Interviewer: The target is a helix-turn-helix domain-containing protein from Paenibacillus: MMDLGQAIRSMIAEEVAAAEERLRNEITYQDRTLSIQEAATYISGEGNPISVKTLYAMCERQEIPHRRVGRRIFFSTATLDRWGREQDRKSYKGWREETA

The starting nanobody, numbered sequentially along its chain, is: DVQLVESGGGLVHPGGSLRLSCAASGRTSSIRMSGWFRQAPGKDREFVAAIGSRSGTTYYADSVQGRFTISRDNDKNSVYLQMNSLKPEDTAVYYCAARVAIGGYYGPDVKDYWGRGTQVTVSS

The predicted pose of the binder on its target:
Amino acid sequence: MMDLGQAIRSMIAEEVAAAEERLRNEITYQDRTLSIQEAATYISGEGNPISVKTLYAMCERQEIPHRRVGRRIFFSTATLDRWGREQDRKSYKGWREETA
Amino acid sequence: DVQLVESGGGLVHPGGSLRLSCAASGRTSSIRMSGWFRQAPGKDREFVAAIGSRSGTTYYADSVQGRFTISRDNDKNSVYLQMNSLKPEDTAVYYCAARVAIGGYYGPDVKDYWGRGTQVTVSS
């Protein structure tokens, strides 16, 4: 006869292991550090990247999340993705307000 | 500039399904937000659904939440609206819309582009 307690513990152990693997994978790919050239492409998506000159100006104006290390500027993909979602939310809110 | 062409409209019975498509051409890399609006005769145009170009975050009007699904295919520059459990009150002309950031994705100024619309009629 299968031990119900053993079966339940086995199922829980499998769920914990799966959750740990998902978390490990998410942490591994969650953030990447970009140079200003890489960030210009990353932010613009495909086709027409924003110029590095424009991106520098935005950093000086505090319009985009960035980090300075000495004279260099770096960007976090996780932070840029959140910032991009905020820009999308603003666009949606404007559309909803214009038609409401 | 961006051009938008809708397709997939038609006549369907209540409870039925339709899938609308919107093909975008032109400066599609500058699109910040894509979406669908609709206008029934004698009524104001109303928001239906939107999807963020970078994030893929989706937004829906309360009246269609759970029944309609917006999606996109960046390789084909297309946006789709899957409409399930259709009701007579969903009868309208459906317009594809794109909000474009002037001066690239980043610009503070935006311009909206609209398709010509496709008729959806839900009737017995």

Designer: All structures and binding outcomes here are computed predictions, not measurements.

Interviewer: Do S55A and Y59F strengthen binding to the target?

Designer: Yes, predicted binding strengthens greatly, and this variant becomes the parent sequence. The starting design has no reliable pose. Now, in CDR2, A55 sits against the target's G84 and R85, with its backbone hydrogen-bonded to D88, while F59 rests on the target's D88, R89 and Y92. A small methyl group plausibly fits well against that helix, but I can't divide the credit between the mutations.

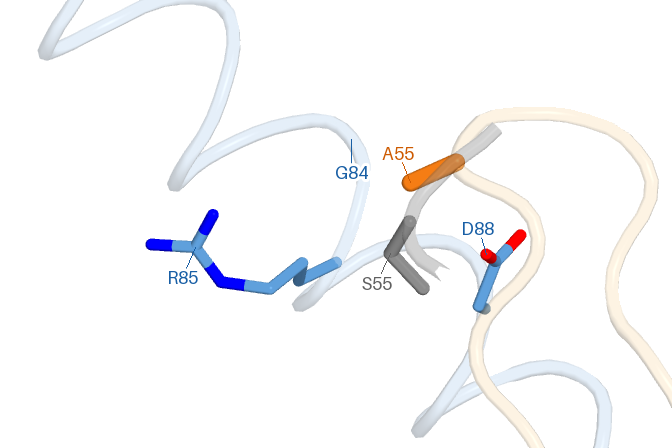
S55A beside target G84, R85 and D88, with the old side chain gray, the new one orange and target residues blue. Each close-up shows one of several predicted models, with close polar atoms joined by dashes; some don't hold up in repeat predictions, and the text doesn't count them.

Interviewer: Comment on whether G52M with F59L favours or disfavours binding.

Designer: The pair strongly disfavours predicted binding, and no convincing pose remains. In the parent, G52 just grazes the target's D88, so methionine may have no room. Leucine also removes the ring that lies on the target's Y92. Either could be responsible.

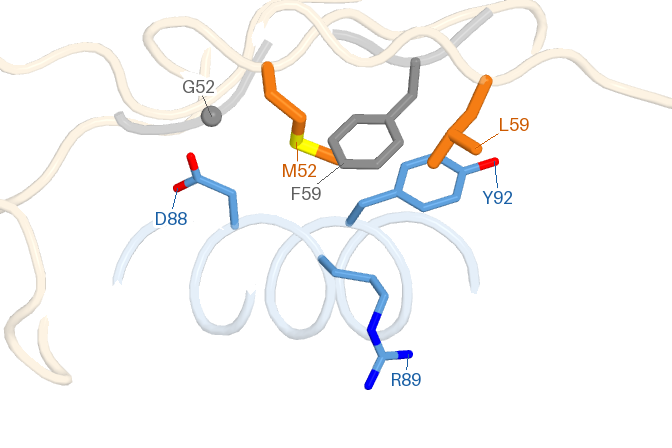
F59L and G52M with target D88, R89 and Y92.

Interviewer: If S53G were the only difference from the parent sequence, would binding remain the same?

Designer: No, it is predicted to increase, so we keep G53. The serine hardly reaches the target's D88, whereas glycine makes a backbone hydrogen bond to N48 in a target loop. Its flexibility may let CDR2 turn toward that loop. The gain comes even though the binder's R54 loses its packing on the target's W83, G84 and Q87.

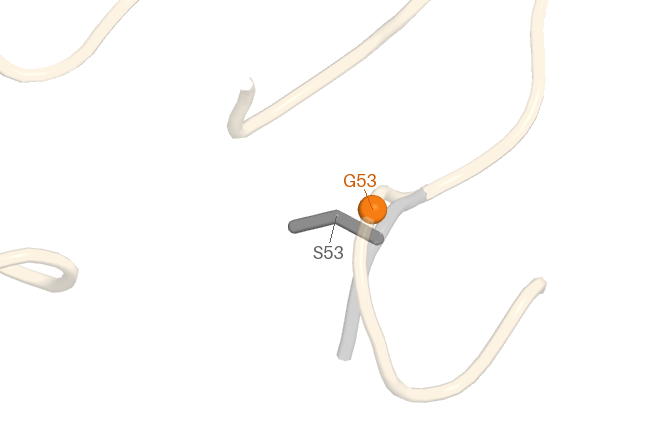
S53G, with the old binder laid onto the new pose.

Interviewer: How's binding affected by G52V and R99K?

Designer: Very negatively in the prediction, which no longer settles on a pose. The parent's R99, in CDR3, lies against the target's W95 and forms a salt bridge with E98. Lysine keeps the charge but lacks arginine's flat end. Valine, meanwhile, adds branched bulk beside the target's D88, so the cause is ambiguous.

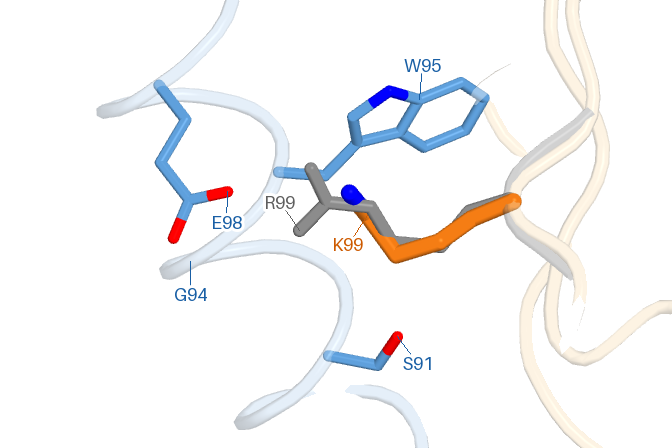
R99K on the parent's pose, with target S91, G94, W95 and E98.

Interviewer: Do R99F and Y106R strengthen binding?

Designer: No, predicted binding gets much weaker, with no dependable pose. Phenylalanine cannot replace R99's salt bridge to the target's E98. Further along CDR3, arginine displaces a tyrosine that lies on the target's M58, W83 and Q87. Both disturb existing contacts, and the parent stays.

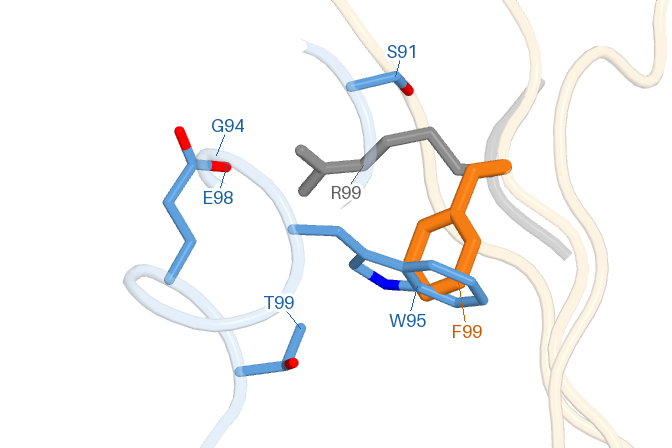
R99F on the parent's pose, with target S91, G94, W95, E98 and T99.

Interviewer: Comment on whether A50G favours or disfavours binding.

Designer: It does neither in the model, so A50 stays. This CDR2 alanine only brushes the target's Y92 and W95, and glycine still brushes W95. The binder's S29 picks up contact with the target's N48. The methyl group seems to contribute little here.

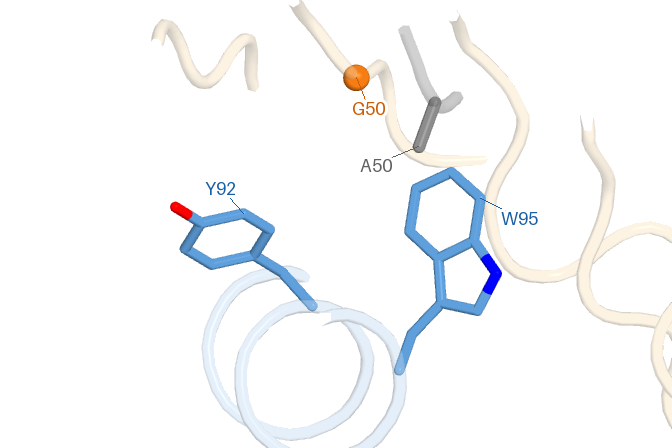
A50G with target Y92 and W95.

Interviewer: If Y106E and D112N were the only differences, would binding remain the same?

Designer: No, predicted binding would increase, and this becomes the parent sequence. E106 retains the tyrosine's contacts with the target's M58, W83 and Q87, and adds packing and a backbone hydrogen bond to E63. In CDR3, D112 only skims the target's W95 and T99, but N112 hydrogen-bonds to W95 and E98. Removing a negative charge near E98 could help, though neither mutation is tested alone. The binder's I31 and G53 also gain backbone bonds, I31 to the target's N48 and G53 to N48 and D88.

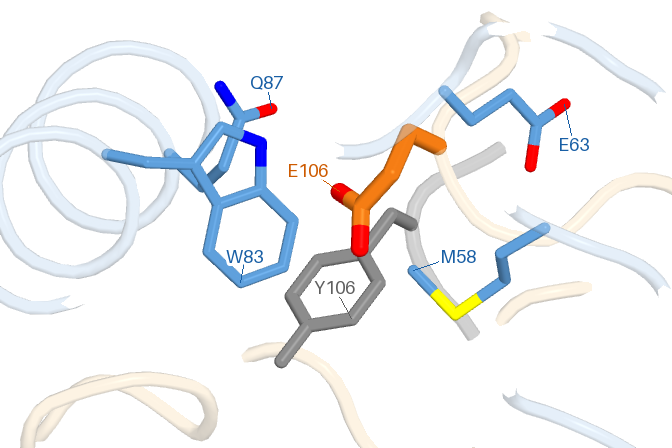
Y106E with target M58, E63, W83 and Q87.

Interviewer: How's binding affected by A97L and G107L?

Designer: Negatively, by a large predicted margin. In CDR3, L97 contacts the target's W95 just as alanine does, while L107 loses glycine's faint contact with the target's E63. The binder's E106 trades packing on the target's M58 for a salt bridge with R61. Its G56 and N74 also lose their contacts with the target's E46 and P49, suggesting that the added bulk shifts the fit.

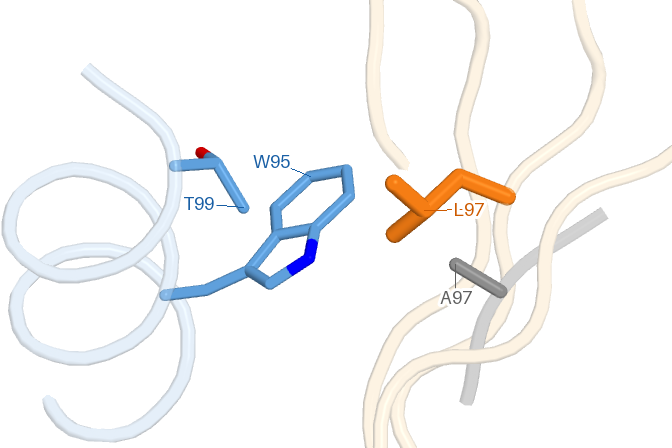
A97L with target W95 and T99.

Interviewer: Do A50E and Y105W strengthen binding?

Designer: No, predicted binding gets far weaker and the pose becomes uncertain. A50 now rests on the target's W95, where a charge may be hard to bury. Y105, in CDR3, lies across the target's T54, A57, M58, R61 and E63, and tryptophan might be too large there. I can't separate the two effects.

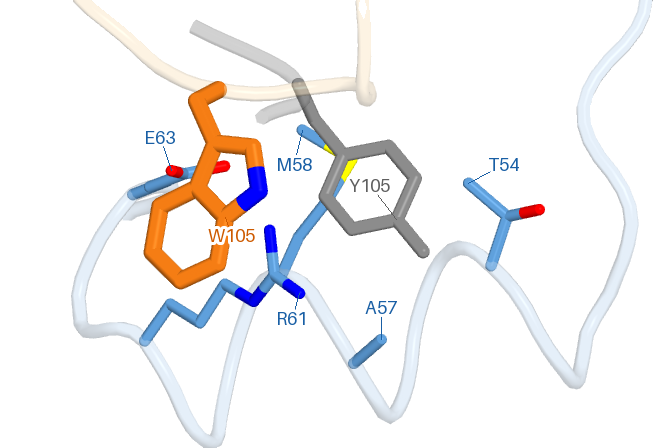
Y105W on the parent's pose, with target T54, A57, M58, R61 and E63.

Interviewer: Comment on whether G35R favours or disfavours binding.

Designer: It heavily disfavours modelled binding, leaving no trustworthy pose. G35, in CDR1, makes only glancing contact with the target's W95. Having no side chain may be its value, since a long, charged arginine would probably crowd the space that ring occupies.

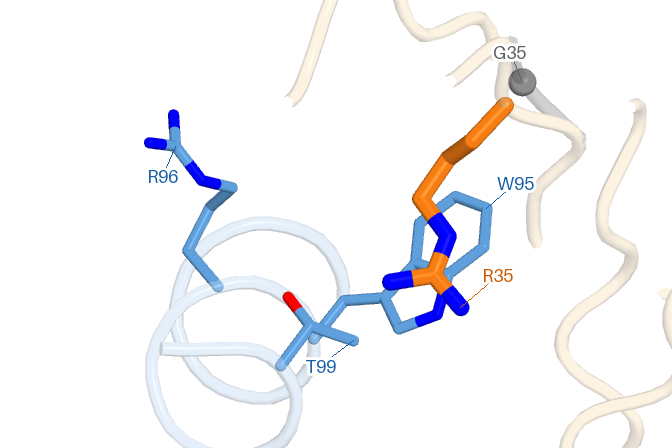
G35R on the parent's pose, with target W95, R96 and T99.

Interviewer: If G52S were the only difference, would binding remain the same?

Designer: No, it is predicted to fall sharply. Serine does improve on glycine's slight contact, packing against the target's D88 and hydrogen-bonding to it. But the binder's I31 and G53 lose backbone bonds to the target's N48, and its M33 comes off D88. Even a small side chain appears to displace its neighbours, costing more than the new bond provides.

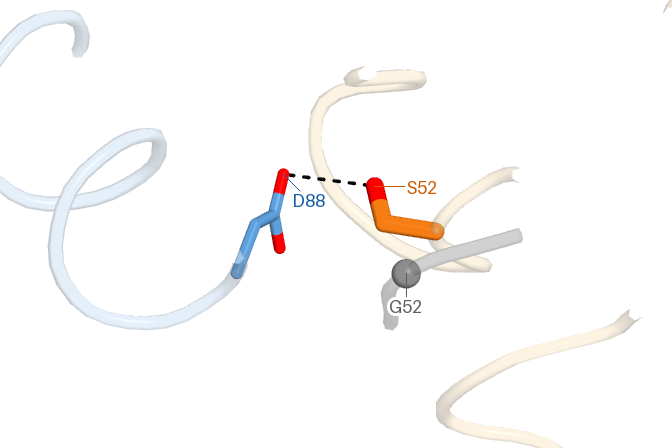
G52S with target D88.

Interviewer: How's binding affected by R54W, F59Y and Y105S?

Designer: Positively, according to the prediction, and all three enter the parent sequence. In CDR2, R54 is by now back against the target's W83, G84 and Q87, with a backbone bond to D88. Tryptophan keeps all that and also reaches the target's I43, I50 and M58, a hydrophobic patch suited to a broad ring. The restored Y59 lies on the target's Y92 and hydrogen-bonds to the backbone of R89. S105 gives up the tyrosine's contacts, and E106 loses its bond to the target's E63 and its packing on W83, so the gains apparently outweigh real losses.

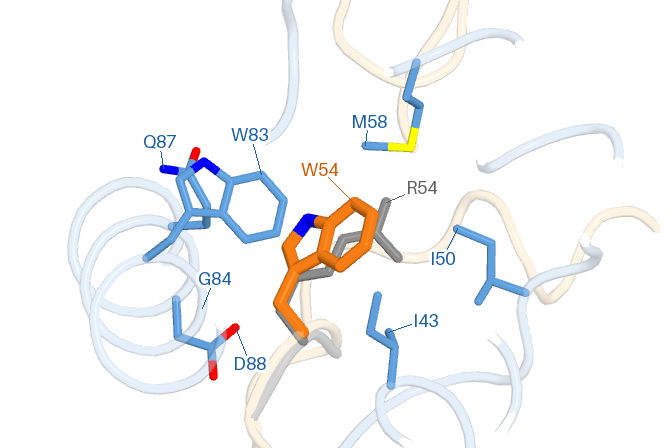
R54W with target I43, I50, M58, W83, G84, Q87 and D88.

Interviewer: Do W54F, A98R and S105N strengthen binding?

Designer: No, predicted binding gets weaker. Phenylalanine keeps the contacts with the target's W83, G84 and Q87 but falls short of I43, I50 and M58. In CDR3, R98 only grazes the target's W95, as alanine does, and N105 scarcely meets the target's I50 and T54. G53 also loses its backbone bond to the target's N48. The smaller ring is a likely contributor, though it isn't isolated.

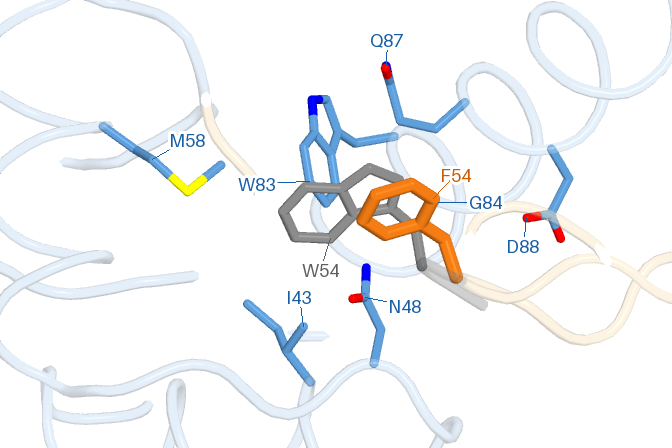
W54F with target I43, N48, M58, W83, G84, Q87 and D88.

Interviewer: Comment on whether W54R with E106H favours or disfavours binding.

Designer: The pair disfavours binding in the model. Histidine removes the like-charge pairing of E106 with the target's E63 and adds contact with M58, which looks helpful. Arginine, however, lacks tryptophan's contacts with the target's I43, I50 and M58. That again suggests the patch matters, and W54 stays.

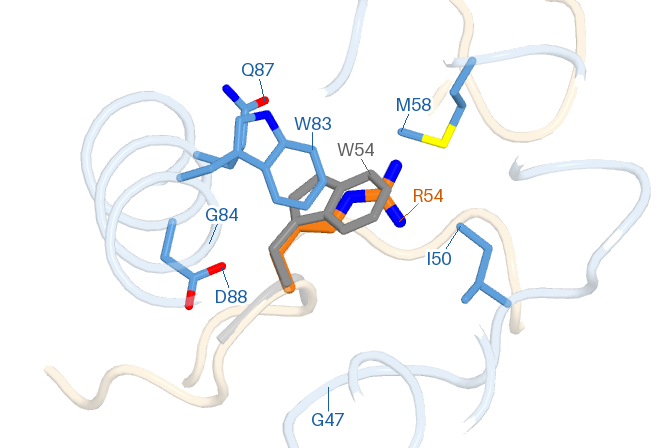
W54R with target G47, I50, M58, W83, G84, Q87 and D88.

Interviewer: If G52T were the only difference, would binding remain the same?

Designer: No, predicted binding would drop steeply, with no credible pose. Threonine puts a branched side chain where glycine just clears the target's D88. Together with the serine result, this suggests the position needs either glycine's small size or its backbone freedom.

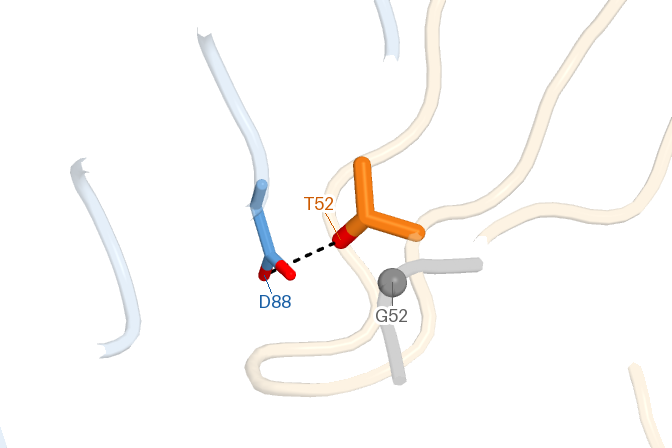
G52T with target D88.

Interviewer: How's binding affected by G53D and A98E?

Designer: Negatively in the prediction, so the parent stands. D53 keeps glycine's backbone bond to the target's D88 but loses the one to N48, as does the binder's I31. E98 on the binder remains marginal against the target's W95. Both mutations add negative charge near acidic target residues, and aspartate may also restrict the CDR2 turn.

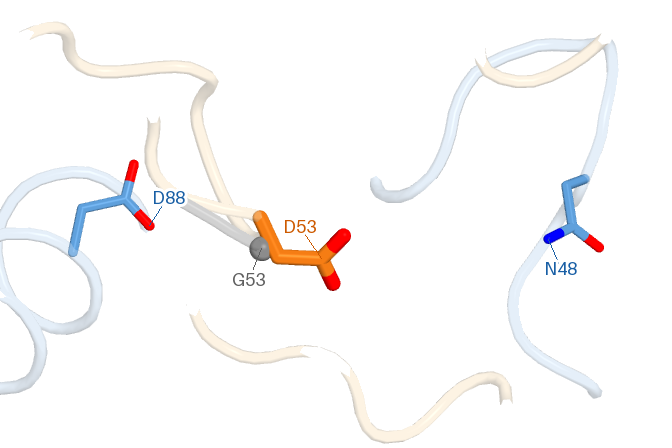
G53D with target N48 and D88.

Interviewer: Which design comes out best overall?

Designer: The one carrying S53G, R54W, S55A, Y105S, Y106E and D112N, with Y59 restored. Its modelled interface is confident, and it is predicted to bind far better than the start: DVQLVESGGGLVHPGGSLRLSCAASGRTSSIRMSGWFRQAPGKDREFVAAIGGWAGTTYYADSVQGRFTISRDNDKNSVYLQMNSLKPEDTAVYYCAARVAIGGSEGPDVKNYWGRGTQVTVSS

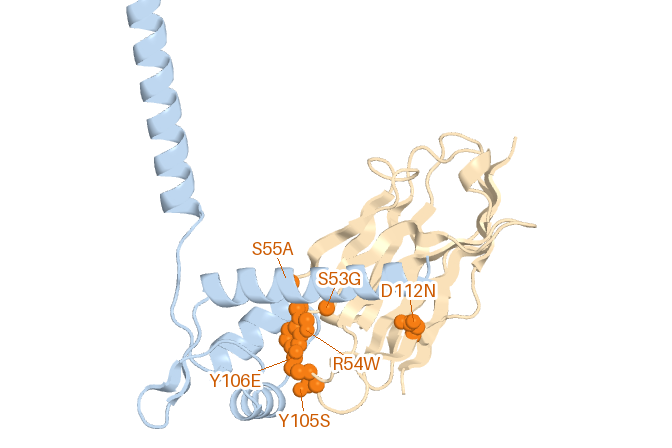
The final complex, with the target pale blue, the binder pale orange and side chains that differ from the start as orange spheres.

Interviewer: What does this target want from a binder?

Designer: The predictions favour a compact CDR2 whose backbone, from 53 to 57, hydrogen-bonds to the target's D88 and reaches E46 and N48. That goes with glycine at 52 and 53, alanine at 55, and tryptophan at 54 to cover the target's I43, I50, M58 and W83. The binder's I31 and framework R72 and N74 help hold the same target loop.

The target's Y92 and W95 are covered by hydrophobic and aromatic binder residues: M33, F37, F47, Y59 and A97. The target's E98 pairs with arginine at 99 and neutral asparagine at 112, although neither is tested alone.

Above all, the predictions argue against a side chain at 52, bulk at 35 or a smaller ring at 54. Less certainly, they disfavour enlarging 97 or 107 and placing acids at 50 or 53.